# Mutating a minibinder against DNA polymerase sliding clamp 2

The target was DNA polymerase sliding clamp 2 from Sulfolobus acidocaldarius.

Target sequence: MKVKVVDALGFSYIFKTLSQYVSEATLLFGNDGFKVKGMDPSKVVYIDIFVPKDYFEEYNLENEMKIGVSLKDVNEVIKNVSKEDILYLELEKDKIMFTLDGEYLRTFSLPVLSPDEVETPSINLEFPFRANILTSTFGDLLDEFDQIGGDSIRFKAQNGKLYLSVMGDMGESIVELSLENGGLLESTGTDAESLYGLEHVSNTTKMRRPSDTLEIAFGSQLPLKLRYNLPKGGYADFYIAPRSE

Starting binder sequence: MSDEEEDKDVKFKTWTGWELMQLKRKLRRGEIDKEEARRELKRLERESNLDDDELKIIARIKRLL

In silico complex, binder last:
């Protein structure tokens, strides 16, 4: 296996985001592209990431393969990746080689871990409400909510509008997102209301770096689906289990 | 007693808790037969460290079987 990523910085945020939920990941290099699945230890967040082969400048496989990695180790490699860097990944025996080609050529050798199977929860669902939003808008909003605090965020769809709210020490903070105010790019479906862990939703927002648009889908007492769109038809999906009131 | 009244003292925030509540709902509505429900319950009982709320939901499902 040998792959070349021109946008090393954008790609690195996939690992940075994933490391907020899991300590190890199984990287699948398939004939159609790169895939990673994850489930956090508390079993609240299911992650499903796909980067199609057309995203890569080079995508050379002898066979489809699964490679286990420590995300602590990966994060040490990628912590100083810049926008000028090009990333090469290459498998040699029991090691995965990260080469960063920028101001300097740097090569890091990481041990390959045993692959692990991530059980997929029941996610074949029809979601009553769907909306599209800029990742910058969503990220800025969640940054603000993190400063307010609280452990839960409420998603409420009403009359085609999306209301996000958190409960702080001084009371509820509510933001209205709509087609009319430019907060939503698209919205469809029916009214719904559900509660999710604020930290879990906020941790997804690092994906604003490689992704410009986000698809939100949810329903009353249904999982929250956040799809961060990636170039060439790729995606990073986060399914977050609902909280009861 | 209604489903809503019985389940008011149960809180969930995990996939397992949510899936258990969906299984109970399907069983009450006749959307799943008892043999299929038993298989699904065995799967859910094996997947994680079950908390007190999840154990309560499991007990309520077993009363319907």
């Amino acid at each position: 296996m040998k792959v070349k990523v021109v946008d090393a910085l954008g790609f690195s945020y996939i690992f940075k985001t994933l490391s907020q939920y899991v300590s190890e990941a199984t990287l699948l290099f398939g004939n159609d592209g790169f895939k990673v699945k994850g489930m956090d230890p508390s079993k609240v967040v299911y992650i499903d990431i796909f980067v199609p082969k057309d995203y890569f400048e080079e995508y050379n496989l002898e066979n489809e393969m699964k490679i286990g990695v420590s995300l602590k180790d990966v994060n040490e490699v990628i912590k100083n990746v810049s926008k000028e860097d090009i990333l090469y990944l290459e498998l040699e025996k029991d090691k995965i080689m990260f080469t960063l080609d920028g101001e300097y050529l740097r090569t890091f050798s990481l041990p390959v871990l045993s692959p692990d199977e991530v059980e997929t929860p029941s996610i074949n669902l029809e979601f009553p409400f769907r909306a599209n939003i800029l990742t910058s808008t969503f990220g800025d909003l969640l940054d603000e909510f993190d400063q307010i605090g609280g452990d839960s965020i409420r998603f409420k769809a009403q009359n085609g509008k999306l209301y996000l709210s958190v409960m702080g020490d001084m009371g509820e903070s509510i933001v209205e997102l709509s087609l009319e105010n430019g907060g939503l790019l698209e919205s469809t479906g029916t009214d719904a209301e559900s509660l999710y862990g604020l930290e879990h939703v906020s941790n997804t927002t690092k994906m604003r770096r490689p992704s410009d648009t986000l698809e939100i889908a949810f329903g009353s007492q249904l999982p929250l689906k956040l799809r961060y769109n990636l170039p060439k038809g790729g995606y990073a999906d986060f399914y977050i289990a609902p909280r009861s009131e | 007693m209604s489903d809503e009244e019985e389940d008011k003292d149960v809180k969930f925030k995990t996939w397992t808790g949510w899936e258990l509540m969906q299984l109970k709902r399907k069983l009450r509505r006749g959307e799943i037969d008892k043999e299929e429900a038993r298989r699904e319950l065995k799967r859910l009982e094996r997947e994680s460290n079950l908390d007190d709320d999840e154990l309560k939901i499991i007990a309520r499902i077993k009363r319907l079987l």

All structures and binding outcomes here were computational predictions, and none was measured.

## 1. W18Q

W18Q was predicted to be severely damaging. In the binder's second helix, W18 had rested against target L125, L222, P223 and P242 and hydrogen-bonded to the backbone of target Q221. Glutamine can also donate a hydrogen bond, but it probably could not replace the broad ring on this nonpolar patch. The variant could not be placed reliably on the target, and the starting design remained the parent sequence.

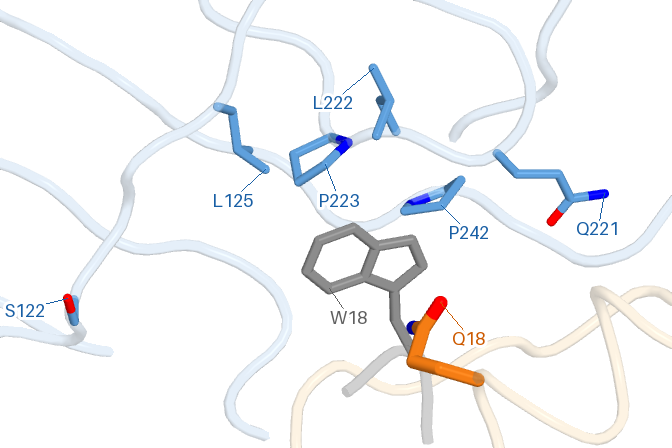
W18Q near target L125, Q221, L222, P223 and P242, with the old side chain in gray, the new one in orange and target residues in blue. Only one of the repeated predictions is pictured each time, with dashes for its possible hydrogen bonds; the description keeps to bonds found in a majority of the models.

## 2. W15F

Predicted binding was slightly stronger with W15F. Also in helix 2, W15 had occupied a largely hydrophobic pocket that included target M39, V44, Y46, P223, Y239 and A241. Phenylalanine kept most of these contacts and the main-chain hydrogen bond with target K43. It gained target V45 but lost I123 and a hydrogen bond to the V44 backbone, suggesting that nonpolar fit mattered more than that bond. This variant became the parent sequence.

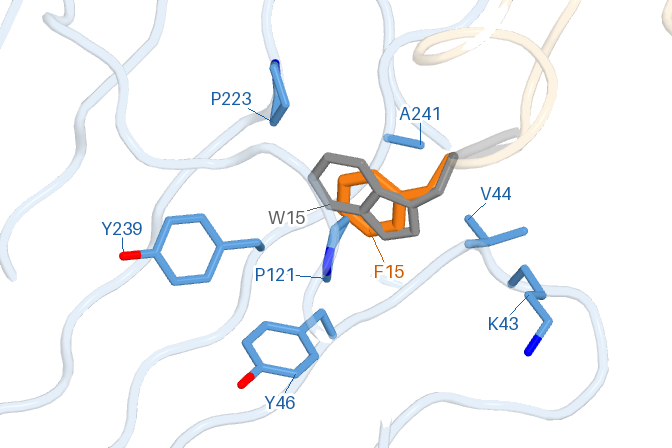
W15F among target K43, V44, Y46, P223, Y239 and A241.

## 3. K11N+F12V+F15K

K11N+F12V+F15K made predicted binding far weaker. In the parent sequence, binder K11 had touched target E245, F12 had lain against target P242 and S244, and F15 had filled the pocket. Burying a charged lysine there was a plausible cause, but the mutations came together and yielded no trustworthy binding geometry. None was kept.

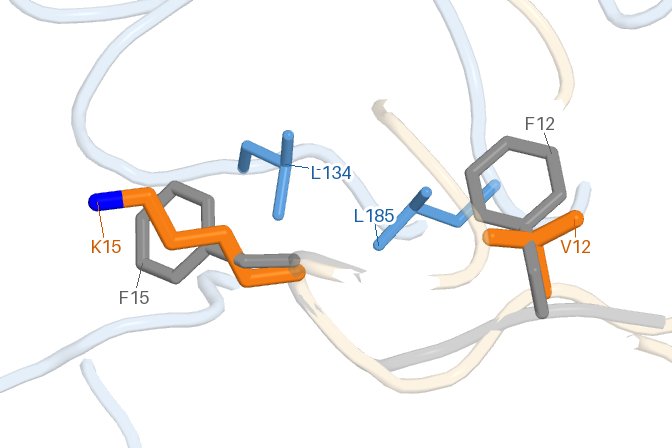
F15K and F12V, with the old binder overlaid on the new pose and target L134 and L185 drawn.

## 4. T14R

T14R was predicted to be tolerated, with essentially no change. The binder's loop threonine had only grazed the target, whereas arginine leaned on target K43 and V44. Meanwhile, binder K13 lost its contact with target R243, so gains and losses may have cancelled. The parent sequence kept T14.

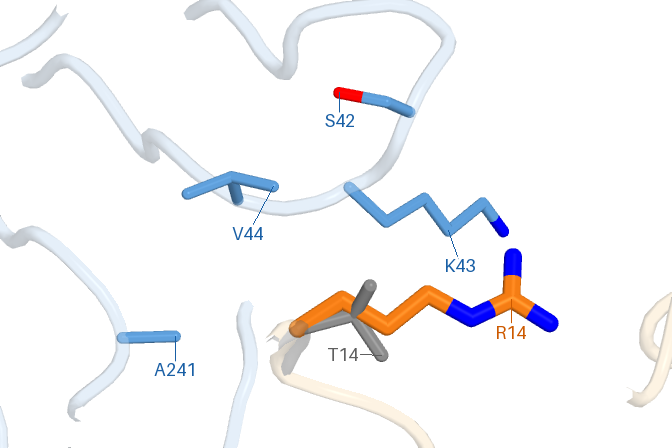
T14R beside target S42, K43, V44 and A241.

## 5. W18F

With W18F, predicted binding was weaker. Phenylalanine met target L222, P223 and P242, but it no longer reached L125 and had no ring NH to donate to the Q221 backbone. Together with W18Q, this suggested that the site favored tryptophan's combination of a large nonpolar face and a hydrogen-bond donor. W18 stayed.

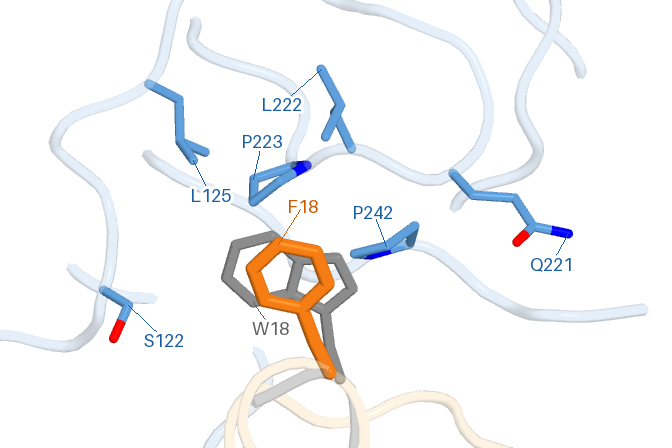
W18F near target L125, Q221, L222, P223 and P242.

## 6. R46K

R46K left predicted binding about the same. In binder helix 3, R46 had formed a salt bridge with target E119, while lysine found no lasting partner. That bridge may have contributed little, or a new one between binder K11 and target E245 may have compensated. The parent sequence was unchanged.

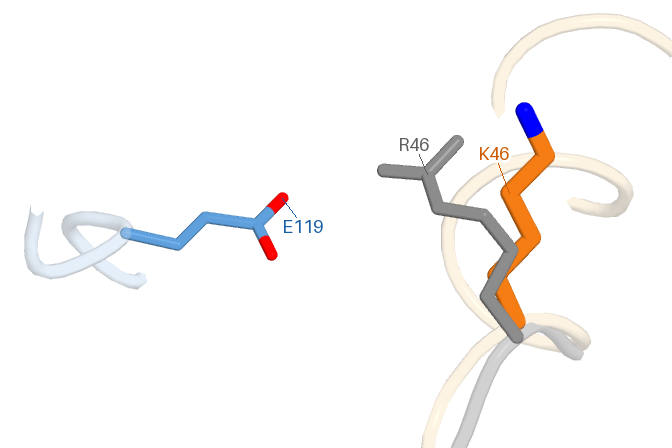
R46K and target E119.

## 7. F12I+K13L+R25K

The combination F12I+K13L+R25K was predicted to be damaging. Binder I12 preserved the backbone hydrogen bonds with target S244 but lost the contact with P242. Binder L13 still lay against target R243, while K25 gave up the hydrogen bond that arginine had made to target Q221. Either loss could have mattered, but the variant did not separate them, and it was dropped.

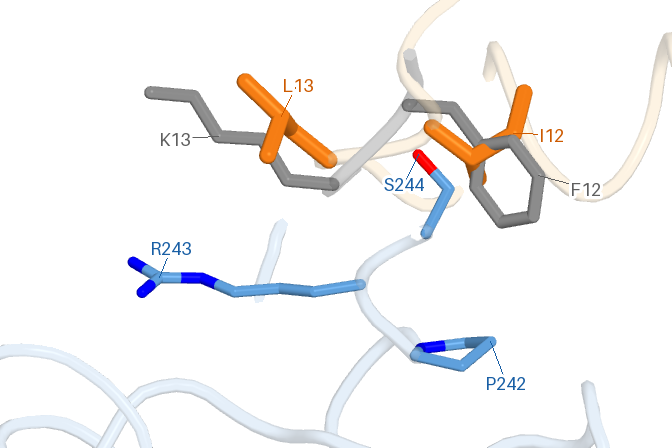
F12I and K13L alongside target P242, R243 and S244.

## 8. F12I+K13D+D51T

F12I+K13D+D51T was predicted to be advantageous. Binder I12 held target S244 through backbone hydrogen bonds alone, and binder position 51 had no persistent target contact before or after. Binder D13 stayed against target R243, placing a negative charge where two positive side chains had been neighbors. Better charge matching was a reasonable explanation, although no salt bridge appeared and K13D was not tested alone. All three mutations entered the parent sequence.

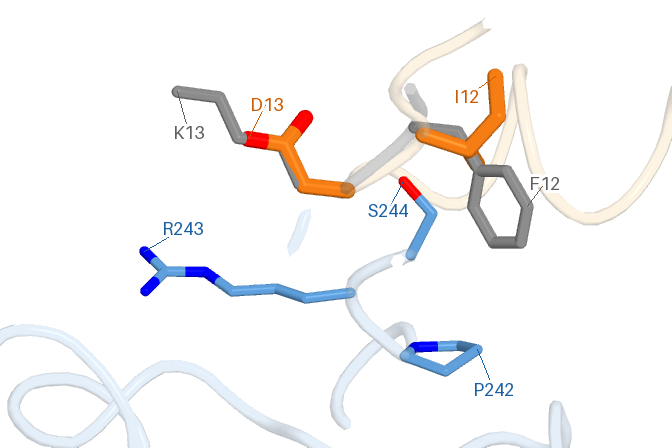
F12I and K13D alongside target P242, R243 and S244.

## 9. I12F+D13K

Predicted binding became weaker with I12F+D13K. Binder F12 recovered its packing against target P242 and S244, but K13 brought a positive charge close to target R243. Because T51 remained, this reversal indicated that the I12 and D13 pair had contributed to the preceding gain, perhaps by relieving repulsion. The parent sequence retained both.

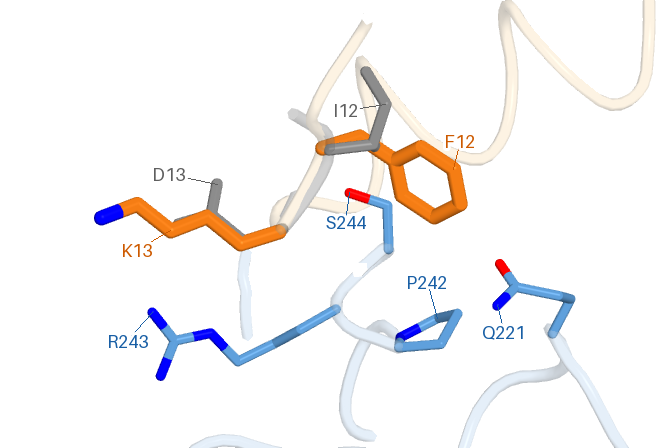
I12F and D13K with target Q221, P242, R243 and S244.

## 10. K11Y+D13Y+F15L

K11Y+D13Y+F15L was predicted to be damaging. Binder Y11 touched target S244 instead of hydrogen-bonding to the E245 backbone, and binder Y13 left target R243, making only glancing contacts. Binder L15 remained in the pocket, though without touching target P121, Y239 or I240. Salt bridges to target E119 and K43 also disappeared elsewhere. Removing the acidic residue beside target R243 may have hurt, but no single mutation could be blamed. The variant was set aside.

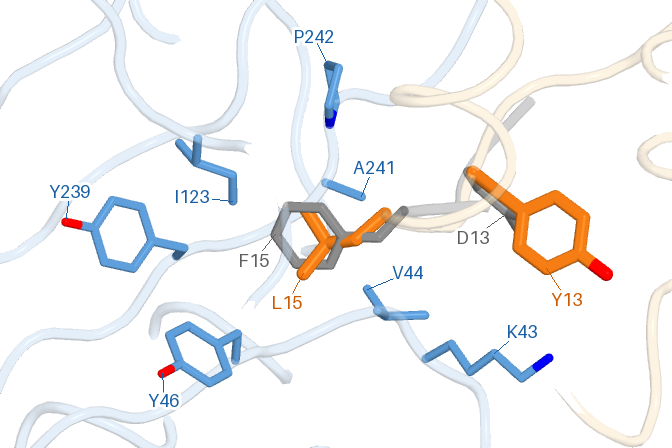
F15L and D13Y near target K43, V44, Y46, A241 and P242.

## 11. T14V+F15G

For T14V+F15G, predicted binding was much weaker. Binder T14 had hardly engaged the target, whereas F15 had supplied extensive hydrophobic packing. Glycine would leave the pocket empty and tends to destabilize helices, making it the likelier cause, although no dependable model of the complex emerged. Neither mutation was carried forward.

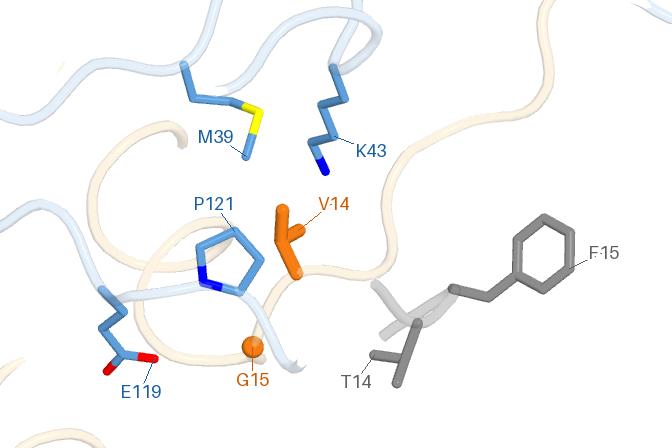
F15G and T14V, with the old binder superimposed on the new pose and target M39, K43, E119 and P121 drawn.

## 12. F15L+E47M

F15L+E47M was predicted to be slightly advantageous. Binder L15 touched less of the pocket but retained target M39, V44, V45, Y46, P223 and A241, along with the main-chain bond to K43. Binder M47 still rested on target K43, giving up a salt bridge there but also removing a negative charge near target E119. Elsewhere, binder D13 gained hydrogen bonds to target S244 as binder I12 lost one.

Reduced repulsion or the adjusted loop might have explained the small gain, though neither mutation was isolated. Leucine appeared compatible with the pocket, pointing toward the tyrosines as the trouble in variant 10. Both mutations joined the parent sequence.

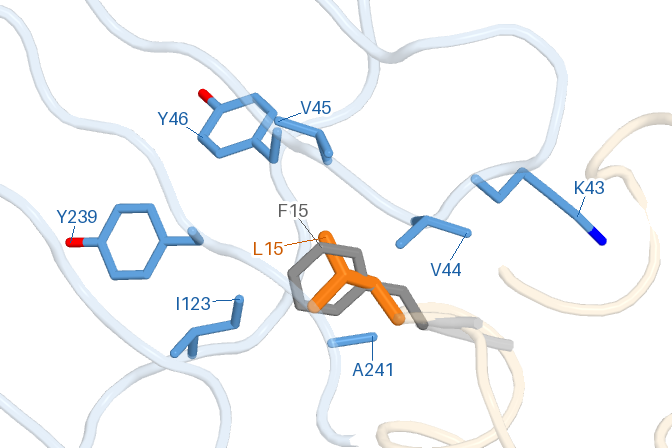
F15L among target K43, V44, V45, Y46 and A241.

## 13. K11Q+R43M+M47Q

Predicted binding was slightly weaker for K11Q+R43M+M47Q. Binder Q11 hydrogen-bonded to target E245, and binder Q47 maintained contact with target K43. Binder M43, however, lost arginine's hydrogen bond to target S122 and only brushed E119, while binder D13 came near the similarly charged target E245. These changes may have outweighed the new interactions, and the parent sequence stood.

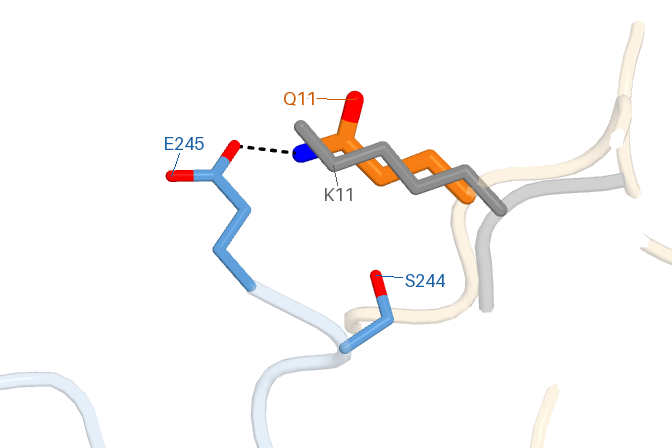
K11Q beside target S244 and E245.

## 14. R43K

R43K was predicted to be tolerated, with no clear gain or loss. The binder's lysine stayed against target E119 and hydrogen-bonded to the backbone of target T120 in place of S122. A few contacts elsewhere lapsed, but either long, positive side chain seemed to suit this spot. The parent sequence kept arginine.

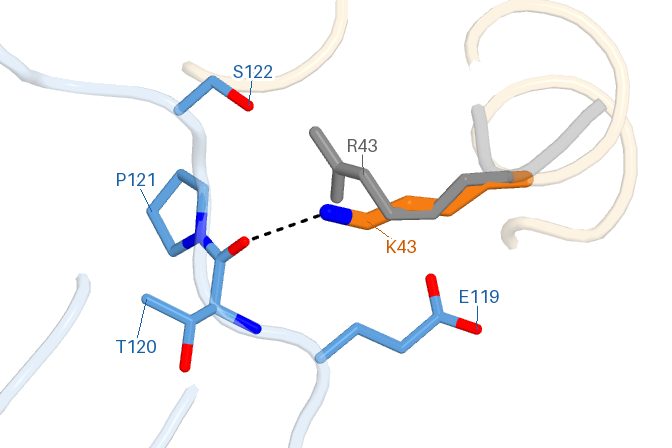
Binder R43K near target E119, T120, P121 and S122.

## The resulting design

Variant 12 was the best overall, carrying F12I+K13D+W15L+E47M+D51T relative to the start. Its predicted binding was far stronger than the starting design's, and its interface was modelled with moderate confidence.

Final binder sequence: MSDEEEDKDVKIDTLTGWELMQLKRKLRRGEIDKEEARRELKRLERMSNLTDDELKIIARIKRLL

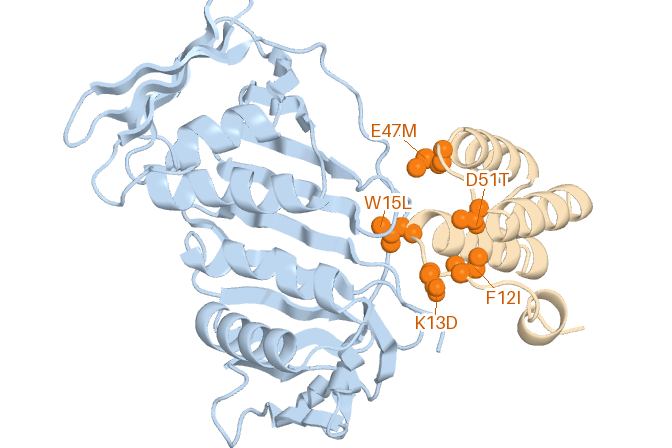
The whole final complex, with the target in pale blue, the binder in pale orange and side chains that differ from the start as orange spheres.

## What this target wanted from a binder

The predictions favored two hydrophobic anchors on binder helix 2. Position 15 filled the pocket around target M39, V44, Y46 and A241, where phenylalanine slightly surpassed tryptophan and leucine served well alongside binder M47. At position 18, tryptophan was preferred, covering target L125, L222, P223 and P242 while bonding to the Q221 backbone.

Around these anchors, the predictions favored binder I12 with D13 near target R243 and S244, and arginine or lysine at binder position 43 near target E119. Keeping like charges apart was a plausible theme at binder positions 13 and 47, although the evidence came from combined mutations. Binder positions 14 and 46 each accepted a substitution without benefit.

The changes to avoid were smaller or more polar replacements for binder W18 and, judging from combined variants, lysine or glycine at position 15. Every large drop in predicted binding involved removing one of these two hydrophobic anchors.